Designing a nanobody against a putative DNA-binding protein

How can a binder cover exposed hydrocarbon while satisfying the charges beside it? That is the problem posed by a mostly helical site on a putative DNA-binding protein from Rhodobacterales, where leucine, valine and alanine lie among acidic and basic side chains.

Target sequence: MDTVDTVVGRRIRARRSALGLSQAELGRAVGVRFQQVQKYESGANRVSASRLWAIAEVLDVHISHFFEGIQAPDSGVIDGSDAPVDRLMFLQDRDSVEMVEIYSSLPPAQKRAVLAFVRTMAVDTQMSGEKVPG

Starting nanobody sequence: EVQLVESGGGLVQPGGSLRLSCTTSTSIAIFRTLGWYRQAPGKQRELVASITRSGSTNYADSMKGRFTISRDNARNTVFLEMNNLTTEDTAVYYCNAKPWPYGYDAEDYWGQGTQVTVSS

Predicted complex (target, then binder):
């Protein structure tokens, strides 16, 4: 069973190796000894947020790279997919980003109207009678 | 220890061209910025060109259009192509590498320099 720490560590190792960097070279760049890099890459030690930020910059990836595909608990999307669905993958689509930005700027009444319209256009989705907690 | 070794300097006539190389003892990927500086006798060291990890370049105004900086990560080398040289380009040219601020290296790395002389 893979933990978040193990997945992050594996992705650090993969990206570092792709760039041809040794563990010692990465450690030098981010302020740790190579033994600490080894422990990060195996998942034996947690990586602090600030350290992971530095690692991401040195490895030339956005910090989100290390978390891609890790499924959030209770994503709210149940579609029979074999792989976790990243709820934020729509942010890679310029039209989707523009839609969200425009929607976010609307007054509440207009937000409700837009949602009603969009729900009508999206093939009839069953409002299964479930209640939203509190 | 990180070492930077410049090569490619020499004597050239006005209007001529030179290509400088700087080879590092480590991967150049561990530096946030690589660059070339120069120092003419009696003057302060000045930036010629720099290139970031992502490939963005910056040139001093007098070098725009004449000089090109590039990097080759596989060879751990940074280059400076210099065209249309004038006598005012005569200087010692230094390779520079800026470490990431997150590491334990506090200061830039410098090569020993290579002389460029433009003279008829």
């Amino acid at each position: 069973m893979d933990t978040v720490d193990t997945v992050v560590g594996r992705r650090i190792r993969a990206r570092r190796s792709a760039l041809g960097l040794s563990q010692a070279e990465l450690g030098r760049a981010v302020g740790v000894r190579f033994q600490q890099v080894q422990k990060y890459e195996s998942g034996a030690n947690r990586v602090s947020a600030s350290r992971l930020w530095a690692i991401a910059e040195v490895l030339d990836v956005h910090i989100s790279h290390f978390f891609e595909g890790i499924q959030a608990p209770d994503s709210g999307v149940i579609d029979g997919s074999d792989a976790p669905v990243d709820r934020l993958m729509f942010l890679q689509d310029r039209d989707s980003v523009e839609m969200v930005e425009i929607y976010s700027s609307l007054p509440p009444a207009q937000k409700r109207a837009v949602l009603a319209f969009v729900r009508t256009m999206a093939v009839d989705t069953q409002m299964s009678g479930e209640k939203v907690p509190g | 220890e990180v070492q930077l070794v410049e090569s490619g300097g020499g004597l050239v006539q006005p209007g001529g061209s030179l290509r400088l190389s700087c080879t590092t003892s480590t991967s150049i990927a561990i530096f946030r910025t690589l660059g070339w500086y120069r120092q003419a006798p009696g003057k302060q060291r000045e930036l010629v060109a720099s290139i970031t990890r992502s490939g963005s370049t910056n040139y001093a105004d007098s070098m725009k259009g004449r000089f090109t900086i590039s990097r080759d990560n596989a060879r751990n080398t940074v280059f400076l192509e210099m065209n249309n040289l004038t006598t005012e380009d005569t200087a010692v040219y230094y390779c520079n590498a800026k470490p990431w601020p997150y590491g334990y290296d506090a200061e830039d790395y410098w090569g020993q320099g290579t002389q460029v002389t433009v003279s008829s």

Numbering runs sequentially along each chain, without an antibody scheme, and residues belong to the binder unless marked as the target's. Initially, the CDR1 loop meets target L21 and E25, while CDR3 covers target R28 to G31, A54, E57 and V58. Each design is built from and compared with the best so far, called the reference. All structures and binding outcomes here are computed, not measured.

What happens to binding when CDR3 carries Y to N at position 104 and D to S at position 105?

Prediction: Binding probably deteriorates. Y104 lies against target R28 and G31, and D105 forms a salt bridge with that arginine. N104 only grazes the glycine, S105 has no lasting contact, and hydrogen bonds from G103 and Y109 disappear. Either mutation could be responsible, and both are dropped.

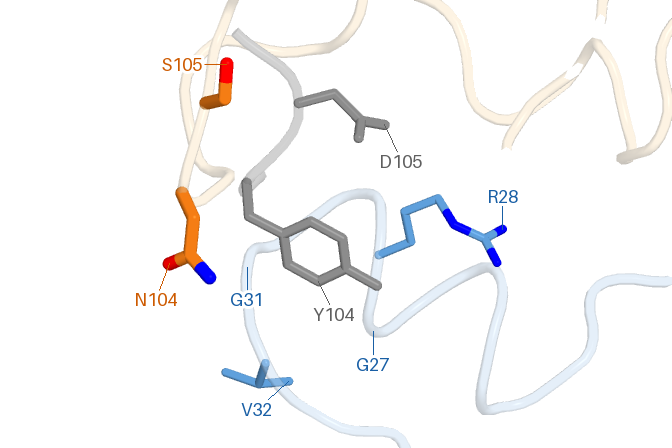
Y to N at position 104 and D to S at position 105 near target R28 and G31, with old side chains gray, new ones orange and target residues blue. Each close-up shows one of several predicted models, with close polar atoms joined by dashes; a bond that most other predictions lack is treated as absent in the text.

Give me a call on G to A at position 103: keep, cut, or indifferent?

Prediction: Indifferent; binding is flat. This CDR3 position trades a backbone hydrogen bond with target A29 for glancing contacts. D105 and Y109 release target R28, but new packing by V2 and I30 may compensate. The reference stands.

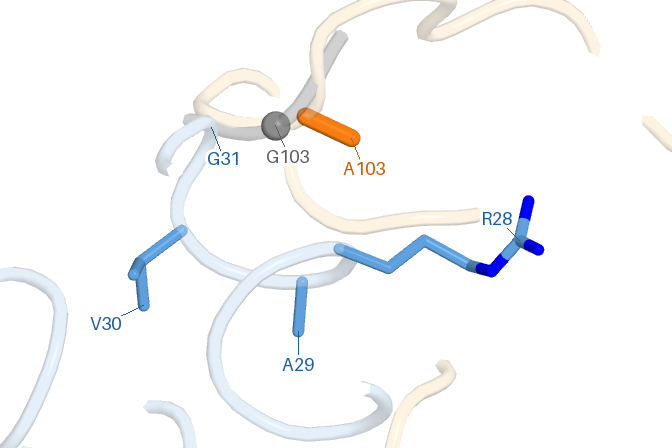
G to A at position 103, beside target R28 to G31.

Does the binder bind better with Y to V at position 102 and G to A at position 103?

Prediction: No, far worse. In CDR3, Y102 covers target V30, A54 and E57 and hydrogen-bonds to the glutamate, whereas this design cannot be placed reliably. Since the alanine alone is neutral, valine is the likely cause, lacking both tyrosine's reach and its hydroxyl. The pair is rejected.

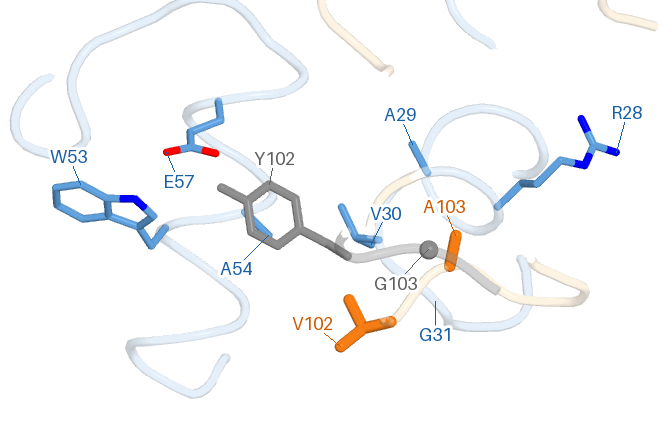
Y to V at position 102 and G to A at position 103, near target V30, A54 and E57.

Is Y to R at position 104 an upgrade over the reference?

Prediction: No, it's a downgrade. Tyrosine rests on target R28 and G31, but arginine finds no stable partner, and D105 loses its packing on target R28. Giving up the ring's contacts plausibly hurts here, and the reference is unchanged.

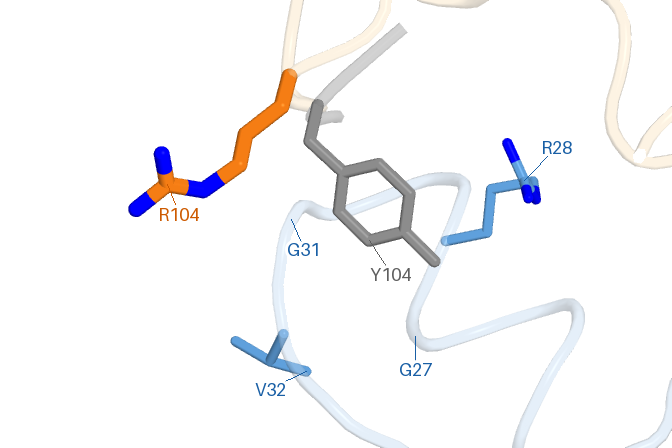
Y to R at position 104, near target R28 and G31.

What happens to binding with I to L at position 28 and G to A at position 103?

Prediction: Binding probably improves, making this the new reference. I30 gains target A29, while D105 loses target R28 and Y102 stops packing against target E57. The alanine alone is neutral, which points to L28 in CDR1, at least in this pairing. Yet neither isoleucine nor leucine steadily touches the target, so the contacts leave the gain unexplained.

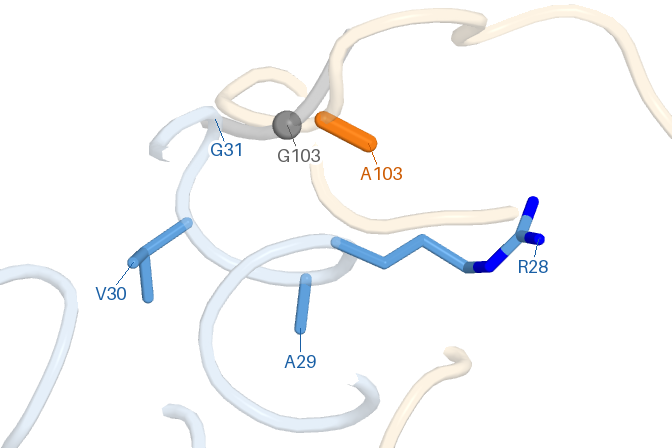
G to A at position 103, with target R28, A29 and G31.

Keep, cut, or indifferent: I to W at position 30 with R to D at position 53?

Prediction: Cut; binding worsens greatly. In the reference, I30 of CDR1 sits against target E25 and A29, while R53 of CDR2 hydrogen-bonds to the target V58 backbone and touches target D60. No dependable pose emerges for the new design. Tryptophan may be too bulky, and aspartate may repel the nearby acids.

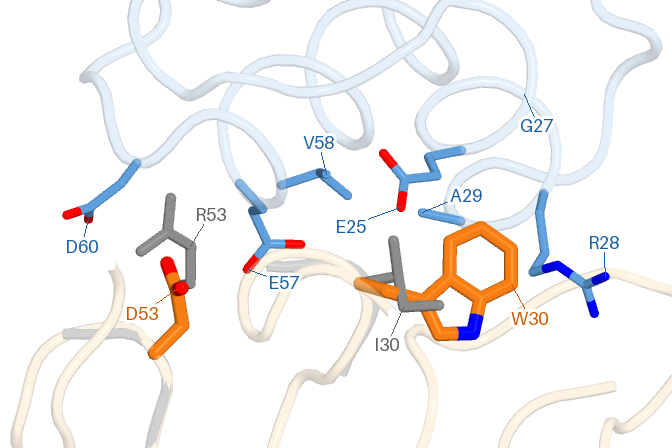
I to W at position 30 and R to D at position 53, overlaid on the reference pose near target E25 and D60.

Is the target bound better with S to G at position 54 and Y to L at position 109?

Prediction: No, about the same. Position 54 in CDR2 makes no persistent contact either way, and leucine in CDR3 gives up only Y109's light touch on target R28. Little seems at stake, and neither mutation is retained.

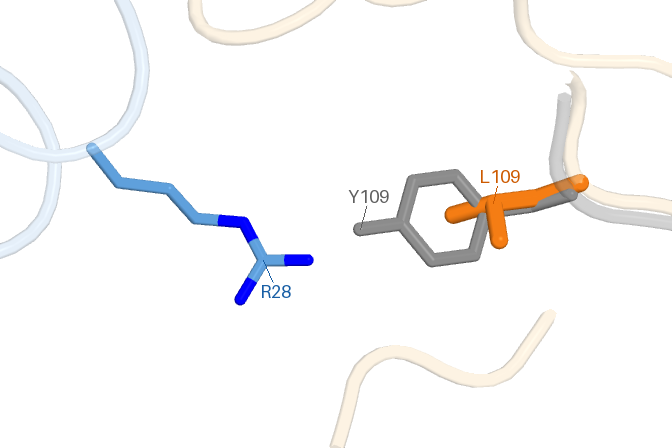
Y to L at position 109, near target R28.

Is R to K at position 53 with A to V at position 103 an upgrade?

Prediction: No, it's a downgrade. Lysine gains a salt bridge to target D60 and shifts the hydrogen bond from the backbone of target V58 to that of target E57. V103 touches as lightly as alanine, but Y104 loses target G31 and V32. The added salt bridge apparently cannot offset these changes, and both mutations go.

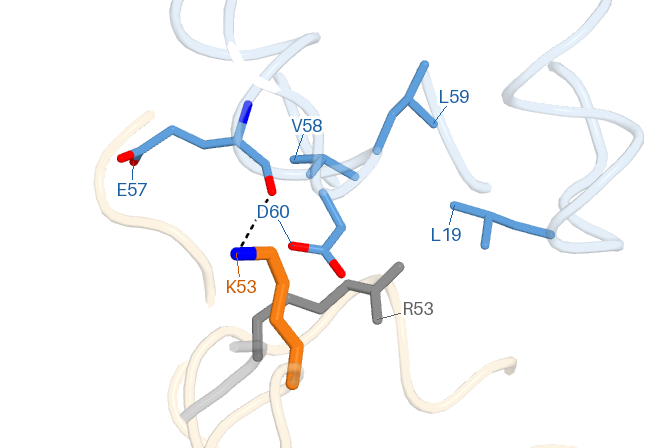
R to K at position 53, beside target E57, V58 and D60.

What happens to binding with W to Y at position 100 and Y to R at position 104?

Prediction: Binding probably improves, and both mutations enter the reference. Y100 in CDR3 preserves tryptophan's packing on target E57 and V58, while R104 leaves target G31 and V32 and approaches the like charge of target R33. R32 gains a salt bridge to target E57, Y102 packs there again, and framework V2 meets target R28. The smaller ring may let its neighbors settle, but it is never tested alone, and arginine's earlier loss comes from a different background.

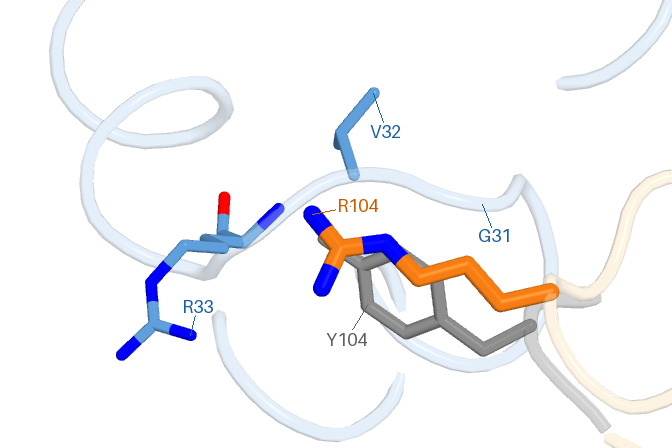
Y to R at position 104, near target G31, V32 and R33.

Give me a call on A to S at position 29 with Y to W at position 102: keep, cut, or indifferent?

Prediction: Cut; binding worsens sharply. The binder's A29 packs against target L21, which serine merely brushes. W102 retains tyrosine's packing partners but hydrogen-bonds to the target A29 backbone instead of target E57, and R32's salt bridge is lost. Poorer nonpolar contact and disruption around the glutamate could both contribute.

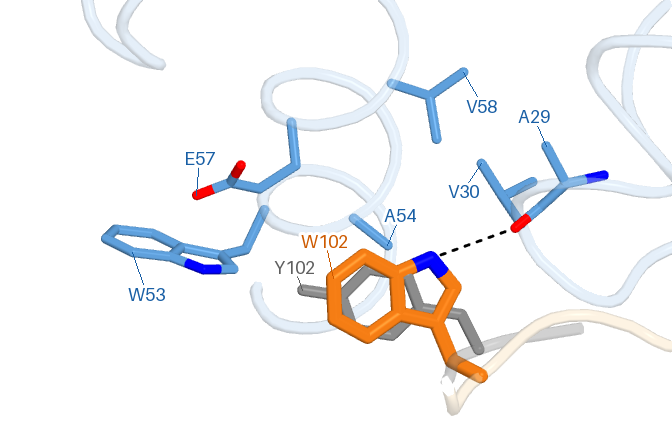
Y to W at position 102, among target A29, V30, A54 and E57.

Does the binder bind better with A to L at position 29?

Prediction: Yes, better. Alanine in this CDR1 position reaches only target L21, whereas leucine also reaches target L19. The longer side chain probably shields more hydrophobic surface from water. This design becomes the reference.

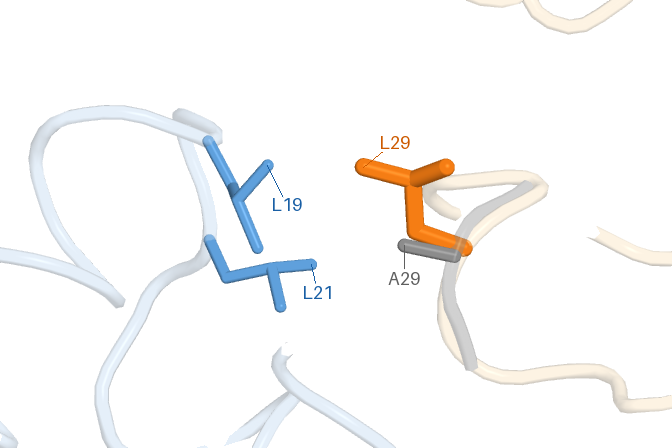
A to L at position 29, beside target L19 and L21.

Is I to F at position 30 an upgrade over the reference?

Prediction: No, it's a large downgrade. Phenylalanine keeps isoleucine's contacts with target E25 and A29 and adds target R28. However, the S27 backbone loses its hydrogen bond to target E25, which pairs with T26 instead. The ring may push CDR1 out of position, and I30 stays.

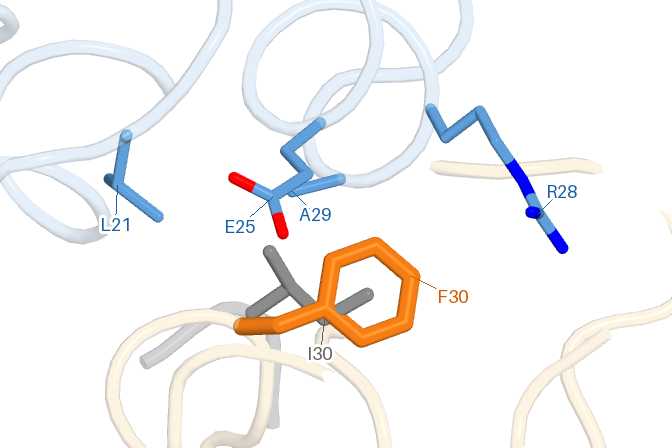
I to F at position 30, near target E25, R28 and A29.

What happens to binding when CDR1 carries S to A at position 27?

Prediction: Binding probably deteriorates, so serine stays. Both residues make the same backbone hydrogen bond to target E25, leaving no explanation in the contacts. Serine's hydroxyl might help shape the loop.

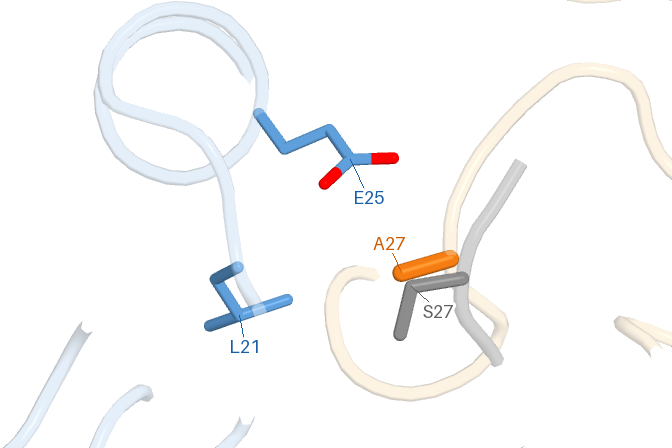
S to A at position 27, near target L21 and E25.

Keep, cut, or indifferent: S to H at position 27 with Y to N at position 102?

Prediction: Cut; binding is far worse. H27 keeps the backbone bond to target E25 and adds contacts with target L19 and L21. N102 gains a backbone bond to target G31 but, of tyrosine's partners, retains only target A54, while R104 approaches the positive target R28. Losing the ring is a plausible cause, though neither mutation is isolated.

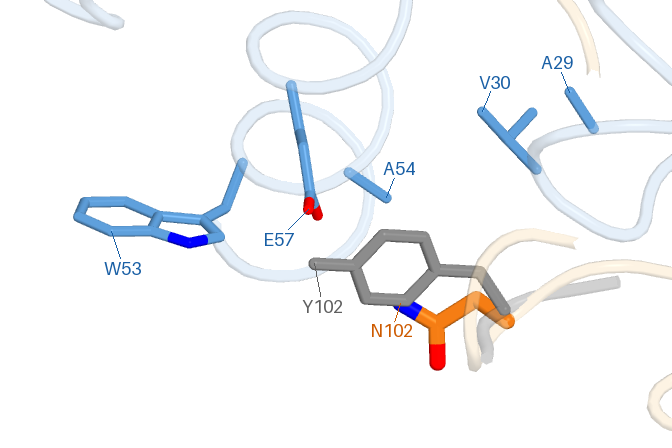
Y to N at position 102, near target V30, A54 and E57.

Is the target bound better with R to H at position 32 and Y to G at position 100?

Prediction: No, far worse. Histidine in CDR1, shorter and mostly uncharged, reduces the salt bridge with target E57 to a faint contact. Glycine removes the packing on target E57 and V58, and Y102 loses its hydrogen bond to that glutamate. Three interactions with one residue fail together, which may explain the size of the loss. The reference stands.

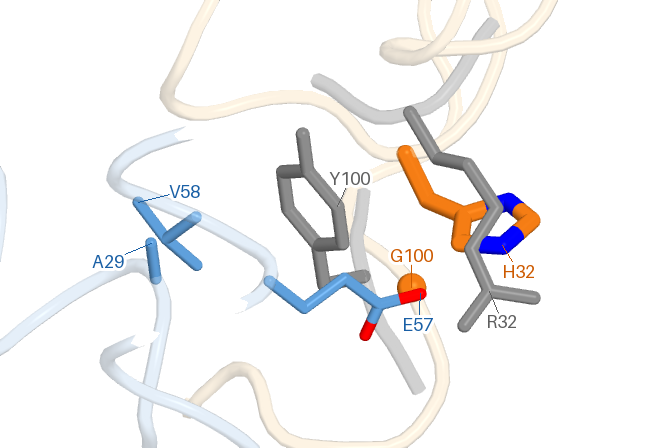
R to H at position 32 and Y to G at position 100, near target E57 and V58.

Is Y to G at position 100 an upgrade on its own?

Prediction: No, it's a downgrade. The ring's contacts with target E57 and V58 again vanish, and R53 loses its hydrogen bond to the target backbone, so Y100 stays. The loss is milder with R32 present, suggesting that its salt bridge matters too.

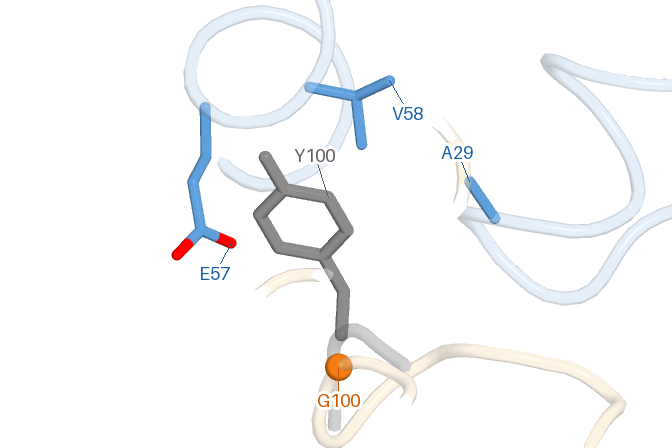
Y to G at position 100, near target E57 and V58.

What happens to binding with S to R at position 27 and Y to R at position 102?

Prediction: Binding probably deteriorates severely. R27 lies along target G20, L21 and E25 but loses the backbone hydrogen bond. R102 abandons tyrosine's contacts, bonds through its backbone to target G31 and sits near target R51. Lost packing and repulsion may both count, and neither mutation is kept.

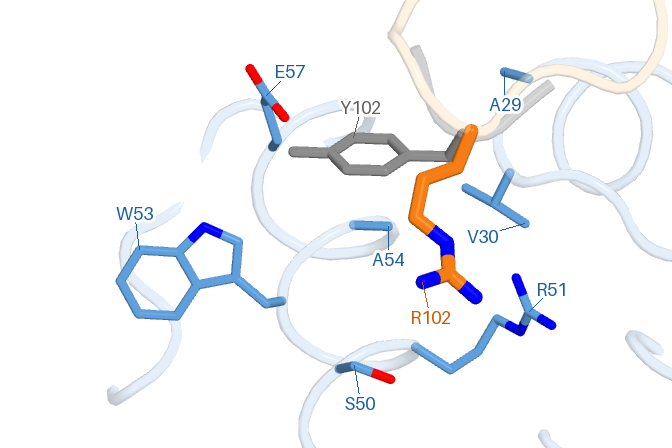
Y to R at position 102, near target V30, R51 and E57.

Give me a call on I to R at position 30: keep, cut, or indifferent?

Prediction: Cut; binding worsens greatly. Isoleucine fits against target E25 and A29, while the arginine design finds no convincing placement. Despite the nearby glutamate, this spot seems to suit a compact nonpolar side chain, consistent with the phenylalanine and tryptophan designs.

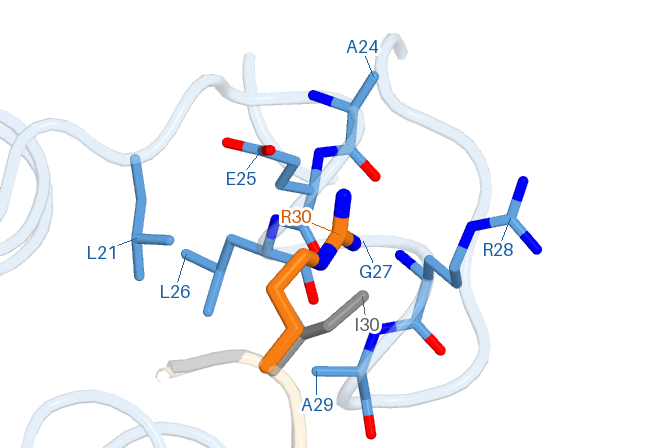
I to R at position 30, overlaid on the reference pose near target E25, R28 and A29.

The best design overall carries I to L at position 28, A to L at position 29, W to Y at position 100, G to A at position 103 and Y to R at position 104. It is predicted to bind far better than the start, with a confidently modelled interface.

Final sequence: EVQLVESGGGLVQPGGSLRLSCTTSTSLLIFRTLGWYRQAPGKQRELVASITRSGSTNYADSMKGRFTISRDNARNTVFLEMNNLTTEDTAVYYCNAKPYPYARDAEDYWGQGTQVTVSS

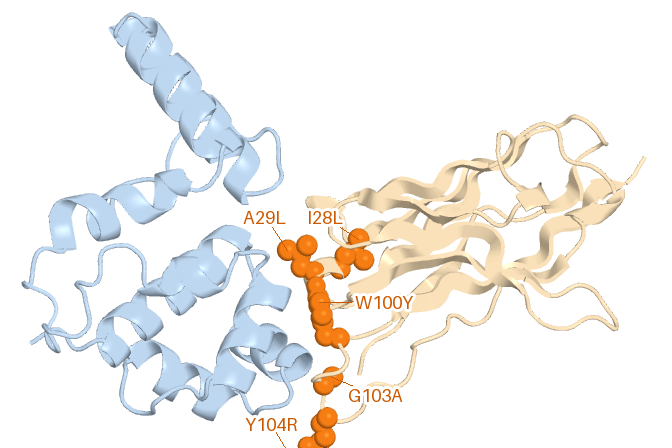
The final complex, with the target pale blue, the binder pale orange and side chains that differ from the start as orange spheres.

The predictions favor aliphatic packing from CDR1, with L29 spanning target L19 and L21 and a compact I30 against target E25 and A29. Serine is preferred at position 27, whose backbone bonds to target E25. Around target E57, they favor a salt bridge from R32, an aromatic ring at position 100 that also covers target V58, and Y102, which combines a hydrogen bond with packing on target V30 and A54. R53 bonding to the target V58 backbone and V2 resting on target R28 complete the interface.

They argue against bulky or charged residues at position 30 and against stripping the ring from position 100. Every design replacing Y102 or R53 also fares worse, though always with a second mutation present. Extra contacts appear to be a poor trade when they disturb the existing bonds to target E25 and E57.